The binder covered a mostly helical surface on a VapC family toxin from a Brucella type II toxin-antitoxin system, where a cluster of hydrophobic side chains was bordered by polar residues and short loops. The binder was a 115-residue nanobody. All structures and binding effects described here were computed, so treat them as plausible estimates rather than measurements.

Target sequence: MTTFVDTNILLCMSNPNEEHHQWAIDEFIKCKEAGPTVICDIVYSEFSVGMKNKSDVDTAISAFSVDRLPYTDDALFNAGKVFQIYRHKHKGQKTNVLPDFMIGAIASFHGIPLMTLNKKDYTKYFPALKIICPTK

Starting nanobody: EVQLVESGGGLVQTGDSLRLSCAASGSDIDEYLTAWFRQAPGKQRELVARVLGESSELYADFAKVRFTISRDTAKQTVYLQMSSLRPEDTAVYYCAVLEPNPVYWGQGTQVTVSS

A model of the two together, with the target as the first chain:
Amino acid sequence: MTTFVDTNILLCMSNPNEEHHQWAIDEFIKCKEAGPTVICDIVYSEFSVGMKNKSDVDTAISAFSVDRLPYTDDALFNAGKVFQIYRHKHKGQKTNVLPDFMIGAIASFHGIPLMTLNKKDYTKYFPALKIICPTK
Amino acid sequence: EVQLVESGGGLVQTGDSLRLSCAASGSDIDEYLTAWFRQAPGKQRELVARVLGESSELYADFAKVRFTISRDTAKQTVYLQMSSLRPEDTAVYYCAVLEPNPVYWGQGTQVTVSS
């Protein structure tokens, strides 16, 4: 079973001071034993924000053994349509949620569970998406 | 400051065994992902093996049968036991510790396997 990994999981596993650090490690190991773990371009870019250089990003991704899952036009289109629905309900003023919709859309399109710290970012607009998150 | 020092490399023959050691200071290696990478001339650095969490080991396909990664937390040392060495295993072997920005590397240790 393949698992899609959100940015906050990679950050959480990288820093033992994170509140859910040990949960993220333990759950990631379980998911990796069950099958591949994958990230998209948005996750790569967001993970890069706190990294010194590209080679450190590539090293971390290799060492965690996460694979890259490319976007499809269908997933990109769905992300745009979910964002359109969001803007309609919220009178169109916020654009900072589009990266979350892009992450949710690719995971939803492939029917792949999403491992994340923040299920609220995804449950409303991706109701069929299976979420793996801490219970507390 | 985190410092990593590899040792145990050398010139060996096909079929020999080697144990590489990586001594860490300034870090608690059981809190972070620790890994061995290797780089052959003209090739990109590639993962050999890593430990995540307490004991989750992952190996590259070429290493799965022949190599074993382990840690001794009392000595703050990461090991790579290599057996049945082949000429294609010739490379500089590096240990790494993935702390938050940056990734820490050792200086590398040369392993040369002659036919």
């Amino acid at each position: 079973m393949t698992t899609f990994v959100d940015t906050n999981i990679l950050l959480c596993m990288s820093n033992p001071n994170e509140e859910h650090h040990q949960w993220a490690i333990d759950e990631f190991i379980k998911c990796k034993e069950a099958g591949p773990t994958v990230i998209c371009d948005i996750v790569y870019s967001e993970f890069s924000v706190g990294m010194k250089n590209k080679s450190d990003v590539d090293t971390a991704i290799s060492a965690f053994s996460v694979d890259r899952l490319p976007y499809t036009d269908d997933a990109l289109f769905n992300a745009g349509k979910v964002f359109q629905i969001y803007r309609h309900k919220h009178k169109g003023q916020k654009t900072n949620v589009l990266p979350d919709f892009m992450i949710g859309a690719i995971a939803s399109f492939h029917g792949i569970p999403l491992m994340t710290l923040n299920k609220k970012d995804y449950t409303k607009y991706f109701p069929a998406l299976k979420i793996i998150c801490p219970t507390k | 400051e985190v410092q990593l020092v590899e040792s145990g490399g050398g010139l060996v023959q096909t079929g020999d065994s080697l144990r590489l050691s990586c001594a860490a200071s300034g870090s608690d290696i059981d809190e972070y992902l620790t890994a061995w990478f290797r780089q052959a001339p003209g090739k990109q650095r590639e993962l050999v093996a890593r430990v995540l969490g307490e004991s989750s080991e992952l190996y590259a396909d070429f290493a799965k049968v022949r190599f074993t990664i382990s840690r001794d937390t009392a000595k703050q040392t990461v090991y790579l036991q290599m057996s049945s060495l082949r000429p294609e295993d010739t490379a500089v072997y590096y240990c790494a510790v993935l702390e938050p920005n940056p990734v820490y590397w050792g200086q590398g240790t040369q392993v040369t396997v002659s036919s």

Numbering runs sequentially along each chain and follows no antibody scheme. In the starting model, the nanobody's Leu33, Leu47, Arg50 and Leu98 gathered around target Ala63, while its Phe37, Val103 and Trp105 met target Thr59. Each mutant was built on, and compared with, the best design so far, which I call the reference.

## Mutant 1: Leu33 to Phe, Leu58 to Ser

Set against the starting design, the mutant with Leu33 to Phe and Leu58 to Ser was far inferior in predicted binding. Leu33 in CDR1 had rested on target Ala63 and Phe64, and Leu58 in CDR2 on target Ser65. The mutant could not be placed reliably, so crowding by the ring and lost packing at the serine were only possible explanations.

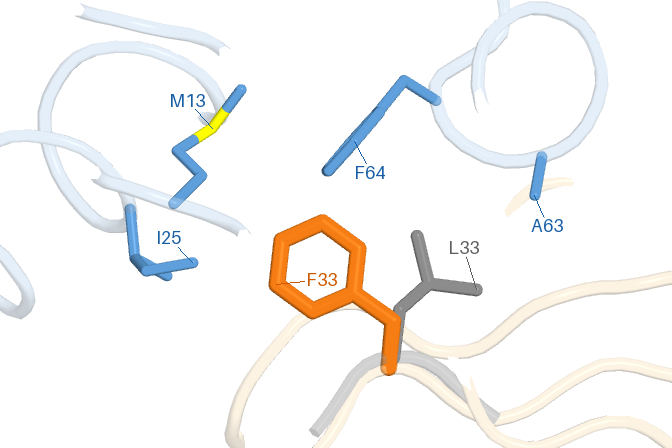
Leu33 to Phe, overlaid on the earlier pose, with the old side chain in gray, the new one in orange, and target Met13, Ile25, Ala63 and Phe64 in blue. Only one of the repeated predictions is pictured each time, with dashes for its possible hydrogen bonds; only those that persist from model to model count as bonds in the text.

## Mutant 2: Glu31 to Leu, Leu58 to Phe

The mutant with Glu31 to Leu and Leu58 to Phe performed better than the reference in the prediction. In CDR1, Glu31 had only grazed target Pro16 and His21, whereas leucine settled against Pro16. Phe58 kept the contact with target Ser65 and also reached Lys32, whose long aliphatic stem can suit an aromatic ring. Binder Arg50 gained a hydrogen bond to target Ser65, although binder Leu52 lost its contact with target Ile29. Extra nonpolar packing at either site may have helped, and both substitutions were carried forward.

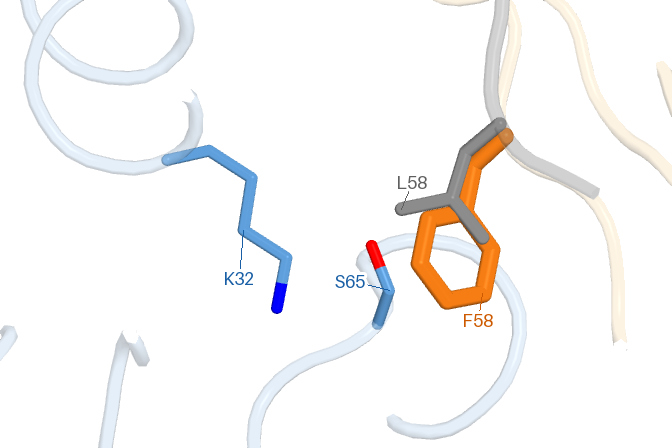
Leu58 to Phe beside target Lys32 and Ser65.

## Mutant 3: Pro100 to Val

With Pro100 to Val, the binder was expected to bind about as tightly as before. This CDR3 position traded a contact with target Asn15 for one with Ser14, apparently an even exchange between small nonpolar side chains. The reference kept its proline.

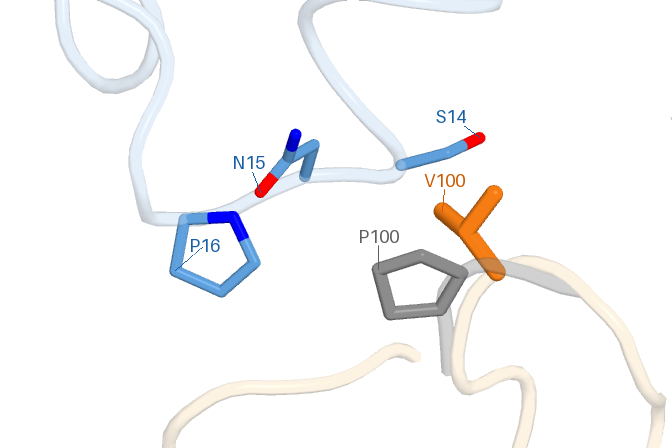
Pro100 to Val near target Ser14, Asn15 and Pro16.

## Mutant 4: Arg50 to His, Val103 to Asn

Compared with the reference, Arg50 to His plus Val103 to Asn gave far inferior modelled binding. Arg50 in CDR2 had lain against target Ala63, hydrogen bonding to its backbone and to Ser65. Val103 in CDR3 had touched target Asp56 and Thr59, with its own backbone bonded to Asp56. No trustworthy pose emerged after both well-connected residues changed, and this pair alone could not show which mattered more.

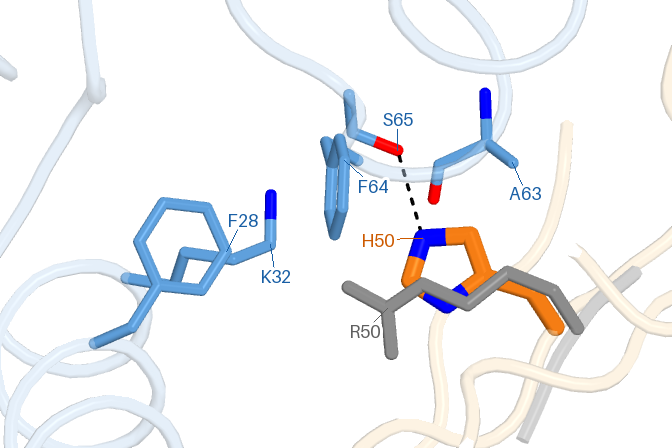
Arg50 to His with target Phe28, Lys32, Ala63, Phe64 and Ser65.

## Mutant 5: Ser56 to Gly

The Ser56 to Gly mutant was predicted to outperform the reference. Serine in CDR2 had leaned on target Ile29, which glycine hardly reached, but binder Arg50 gained a hydrogen bond to the backbone of target Phe64. Glycine allows backbone angles that other residues disfavor, so it may have let the loop settle more comfortably. The substitution was kept.

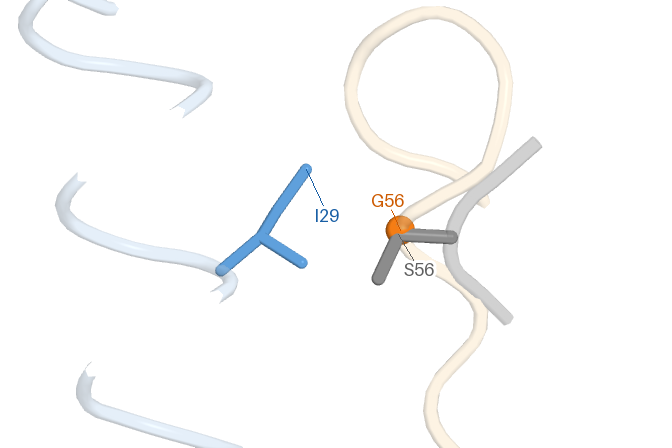
Ser56 to Gly next to target Ile29.

## Mutant 6: Tyr32 to Met, Asn101 to Trp

With Tyr32 to Met and Asn101 to Trp, the nanobody was expected to bind far less tightly. Methionine in CDR1 still covered target Pro16, as tyrosine had. Asn101 in CDR3 had hydrogen bonded to the backbone of target Gly50 and touched Lys52; tryptophan instead lay against Leu11, Gly50 and Met51. A bulky ring may have suited this loop poorly, or the tyrosine may have been missed. Neither substitution was retained.

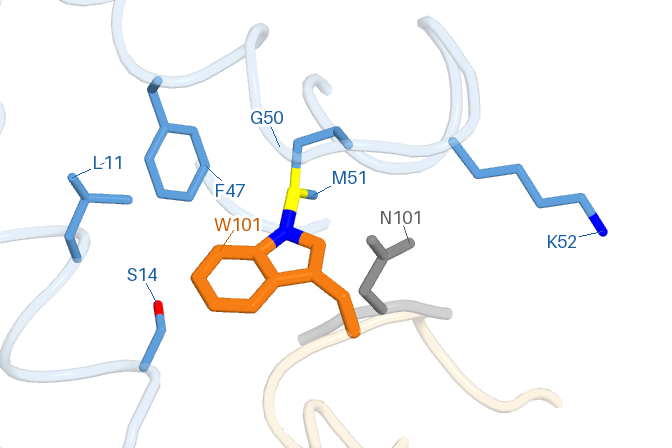
Asn101 to Trp among target Leu11, Ser14, Phe47, Gly50, Met51 and Lys52.

## Mutant 7: Phe58 to Ser, Asn101 to Lys

When Phe58 to Ser with Asn101 to Lys was set against the reference, its computed binding was inferior. Ser58 hydrogen bonded to target Ser65, but the ring's packing against Lys32 and Ser65 disappeared, as did binder Arg50's bond to Ser65. Lys101 touched target Gly50 without the asparagine's hydrogen bond or its contact with Lys52. The new polar contact apparently did not repay the combined losses.

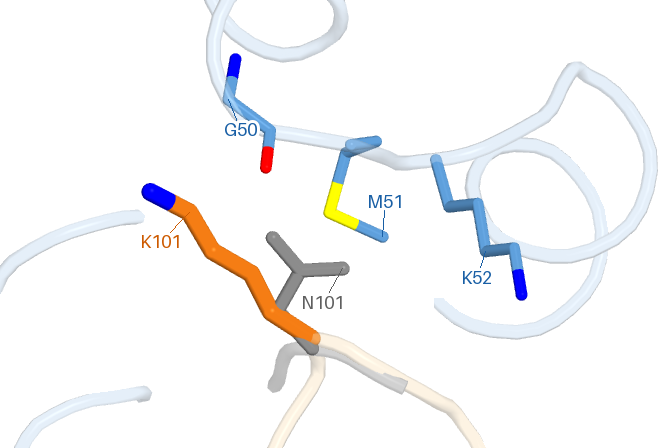
Asn101 to Lys alongside target Gly50, Met51 and Lys52.

## Mutant 8: Leu98 to Ile, Pro102 to Thr

The mutant carrying Leu98 to Ile and Pro102 to Thr did better than the reference in modelled binding. Both sites lay in CDR3. Leu98 had contacted target Ala60 and Ala63, while isoleucine kept only Ala60. Pro102 had brushed target Asp56, and threonine sat just as lightly near Met51, Lys52 and Asp56. Binder Leu52 lost a contact with target Phe64, but binder Asn101 gained a backbone-to-backbone hydrogen bond with target Lys52. The benefit plausibly came from a better-seated CDR3 backbone, and the two substitutions entered the reference together.

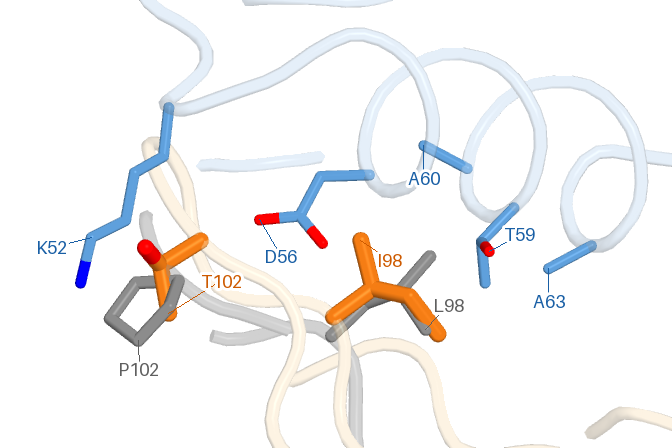
Leu98 to Ile and Pro102 to Thr with target Lys52, Asp56, Thr59, Ala60 and Ala63.

## Mutant 9: Tyr32 to Asp, Leu33 to Thr

With Tyr32 to Asp and Leu33 to Thr, much weaker binding was expected. Position 32 left target Pro16 to hydrogen bond with His21 and touch Ile25, while Thr33 kept target Phe64 but lost Ala63. Some packing appeared elsewhere, yet binder Arg50 and Asn101 lost their bonds to the backbones of target Phe64 and Gly50, respectively. Making CDR1 smaller and more polar seemed to disturb the fit across the interface.

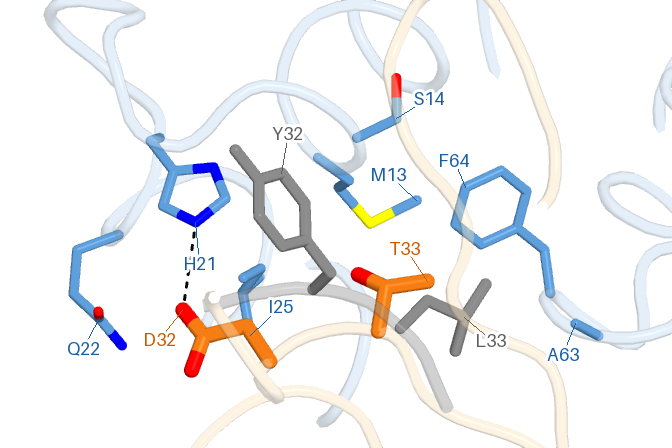
Tyr32 to Asp and Leu33 to Thr with target residues including His21, Ile25, Ala63 and Phe64.

## Mutant 10: Arg50 to His

Judged against the reference, Arg50 to His alone was far inferior in predicted binding. Histidine kept the hydrogen bond to the backbone of target Ala63 and lay against Ala63 and Phe64, but arginine's bonds to the Phe64 backbone and Ser65 were gone. Binder Asn101 also lost its bond to target Gly50. Arginine's reach and multiple hydrogen bond donors probably let it span this stretch as the shorter histidine could not.

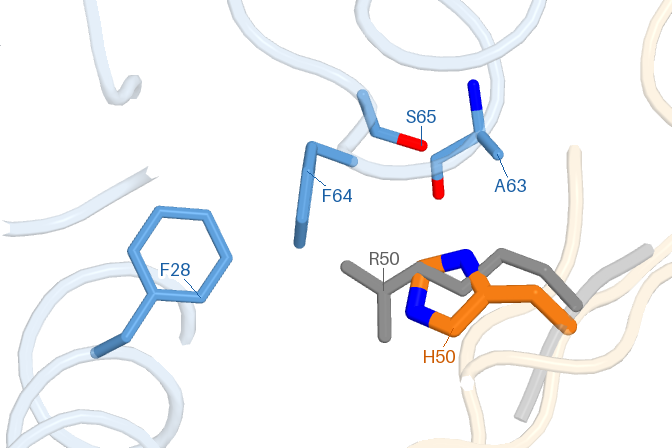
Arg50 to His facing target Phe28, Ala63, Phe64 and Ser65.

## Mutant 11: Leu52 to Ala

The Leu52 to Ala mutant was computed to perform far worse than the reference. This CDR2 leucine had nestled against target Ile25 and Phe28, whereas alanine scarcely reached Ile25. Binder Arg50 also lost its hydrogen bonds to target Phe64 and Ser65. The leucine likely both covered a hydrophobic patch and helped hold the arginine in position.

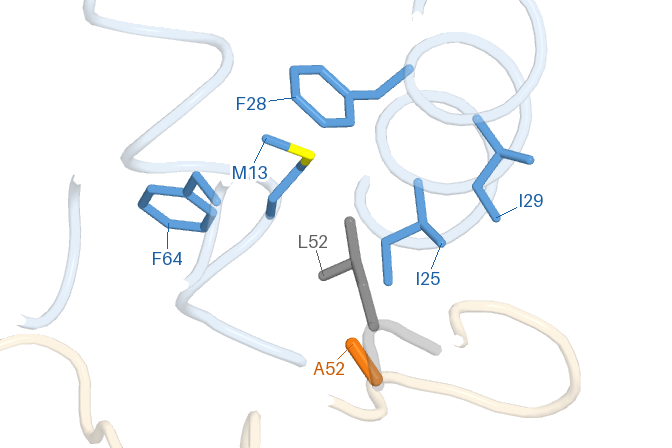
Leu52 to Ala with target Met13, Ile25, Phe28, Ile29 and Phe64.

## Mutant 12: Leu33 to Tyr, Asn101 to Asp

With Leu33 to Tyr and Asn101 to Asp, the binder was expected to hold far less tightly. Tyrosine contacted target Ala63 and Phe64, just as leucine had. Asp101 kept the backbone pairing with target Lys52 but lost the bond to Gly50, and binder Thr102 gained contact with Lys52. These modest changes did not explain so large a drop, though partly burying a hydroxyl or a charge might have contributed.

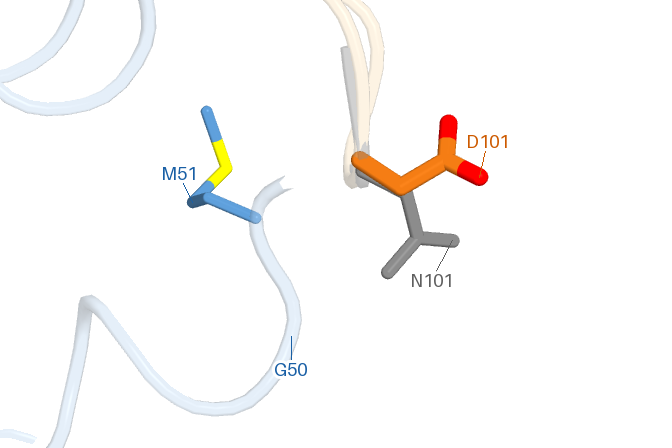
Asn101 to Asp beside target Gly50 and Met51.

## Mutant 13: Leu33 to Arg, Val103 to Gln

Next to the reference, Leu33 to Arg with Val103 to Gln showed far inferior computed binding. Leucine had covered target Ala63 and Phe64, and valine had sat on target Asp56 and Thr59. The mutant's pose was too uncertain to read new contacts from. A charge on that nonpolar patch was a reasonable suspect, but so was the longer, polar glutamine.

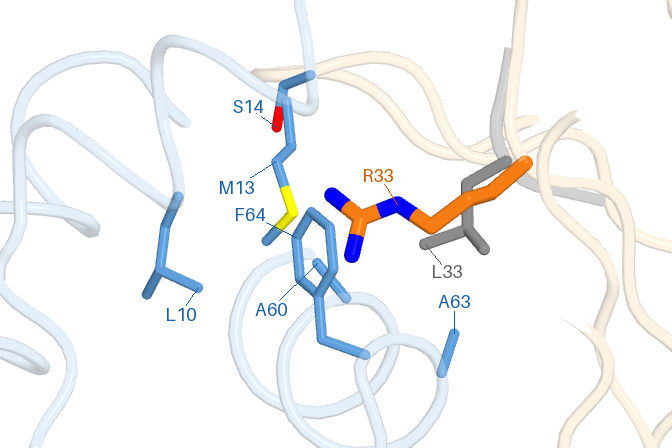
Leu33 to Arg, overlaid on the earlier pose, with target residues including Met13, Ala60, Ala63 and Phe64.

## Mutant 14: Leu52 to Tyr, Thr102 to Asn

The mutant with Leu52 to Tyr and Thr102 to Asn fared worse than the reference in the prediction. Tyrosine kept target Ile25 but exchanged Phe28 for Phe64. Unlike the loosely placed threonine, Asn102 pressed against target Lys52 and hydrogen bonded to it. However, the backbones of binder Asn101 and Val103 lost their bonds to target Lys52 and Asp56. Either the altered hydrophobic fit or those lost bonds could have outweighed the gain.

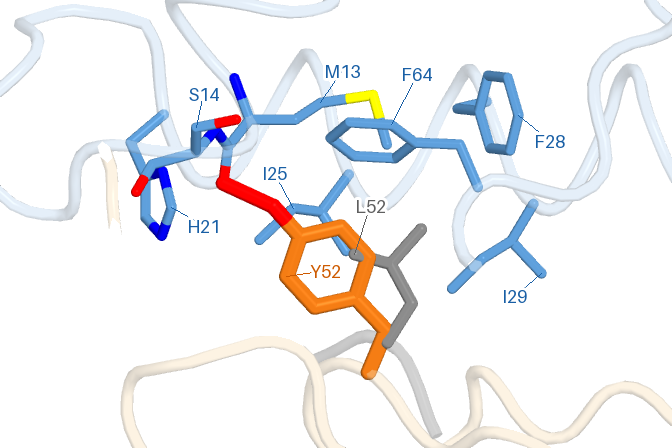
Leu52 to Tyr with target residues including Ile25, Phe28, Ile29 and Phe64.

## Mutant 15: Asn101 to Gln

With Asn101 to Gln, expected affinity was essentially unchanged, and the reference kept asparagine. Glutamine lost the hydrogen bond to target Gly50 but preserved the backbone pairing with Lys52, which binder Thr102 now also leaned on. The Gly50 bond therefore looked dispensable, and its loss alone was unlikely to explain the earlier drops.

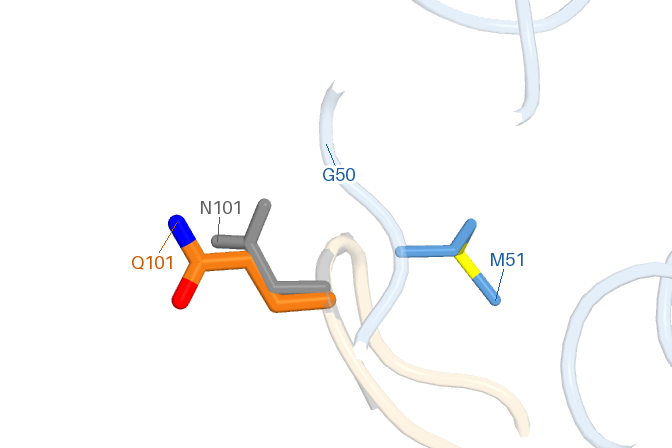
Asn101 to Gln near target Gly50 and Met51.

## Mutant 16: Leu31 to Asp, Thr102 to Ser

Set against the reference, Leu31 to Asp with Thr102 to Ser was practically indistinguishable in predicted binding. Leu31 by now only skimmed target Pro16 and His21, and aspartate rested on Pro16. Serine stayed as loosely associated with target Met51, Lys52 and Asp56 as threonine. Both sites appeared to tolerate these substitutions, unless opposing effects cancelled, and neither change was adopted.

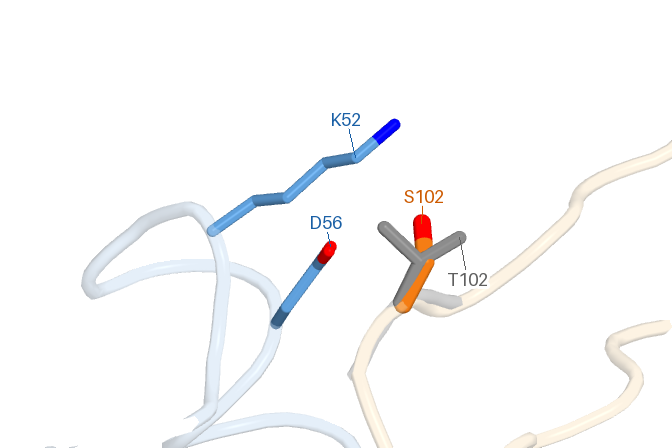
Thr102 to Ser with target Lys52 and Asp56.

## Mutant 17: Thr102 to Arg, Val103 to Arg

The mutant with Thr102 to Arg and Val103 to Arg was predicted to perform far worse than the reference. Position 102 went from light contact to no consistent contact. Arg103 touched target Met51 and Asp56 but lost valine's packing on Thr59 and its backbone bond to Asp56. Binder Asn101 also lost its bonds to target Gly50 and Lys52. Despite the nearby acidic residue, the long cationic side chains seemed to unseat CDR3.

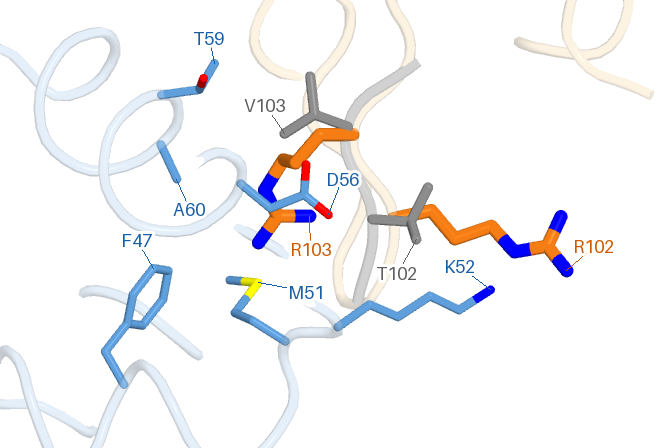
Thr102 to Arg and Val103 to Arg with target Phe47, Met51, Lys52, Asp56, Thr59 and Ala60.

## The resulting design and what the predictions favored

The best design overall was mutant 8, which carried Glu31 to Leu, Ser56 to Gly, Leu58 to Phe, Leu98 to Ile and Pro102 to Thr. Its interface was modelled with confidence, and its predicted binding was far better than that of the starting nanobody.

Final nanobody: EVQLVESGGGLVQTGDSLRLSCAASGSDIDLYLTAWFRQAPGKQRELVARVLGESGEFYADFAKVRFTISRDTAKQTVYLQMSSLRPEDTAVYYCAVIEPNTVYWGQGTQVTVSS

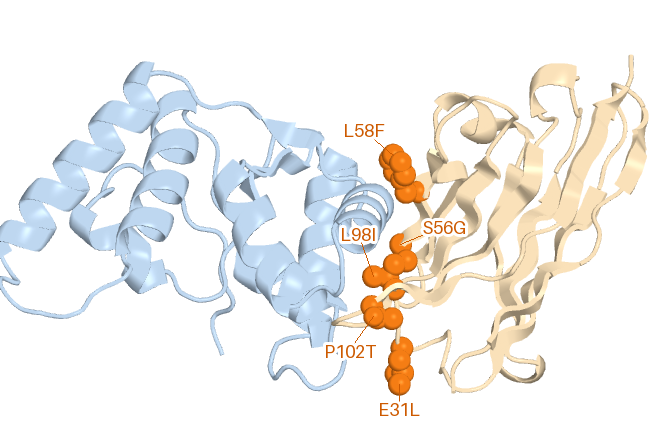
The whole final complex, with the target in pale blue, the binder in pale orange and the side chains that differ from the start as orange spheres.

The predictions most clearly favored two CDR2 residues, each tested alone: Arg50, hydrogen bonding along target Ala63 to Ser65, and Leu52, covering target Ile25 and Phe28. Glycine was preferred to serine at binder position 56. Paired substitutions gave less direct support for an aromatic ring at 58 against target Lys32, leucine at 33 against target Ala63 and Phe64, and tyrosine at 32 over target Pro16.

In CDR3, the favored arrangement combined Ile98, a small residue such as threonine at 102 and the compact Val103, with the loop's backbone bonded to target Lys52 and Asp56. Framework Phe37, Leu47 and Trp105 completed the interface but were never varied. Binder positions 31, 100 and 101 offered some latitude, with 101 accepting either amide side chain.

The predictions argued against shortening binder Arg50 or Leu52 and, more tentatively, against aromatic or polar residues at 33 and polar or charged ones at 103. They also gave reason to avoid any new side-chain contact that comes at the cost of the arginine's hydrogen bonds or those of the CDR3 backbone.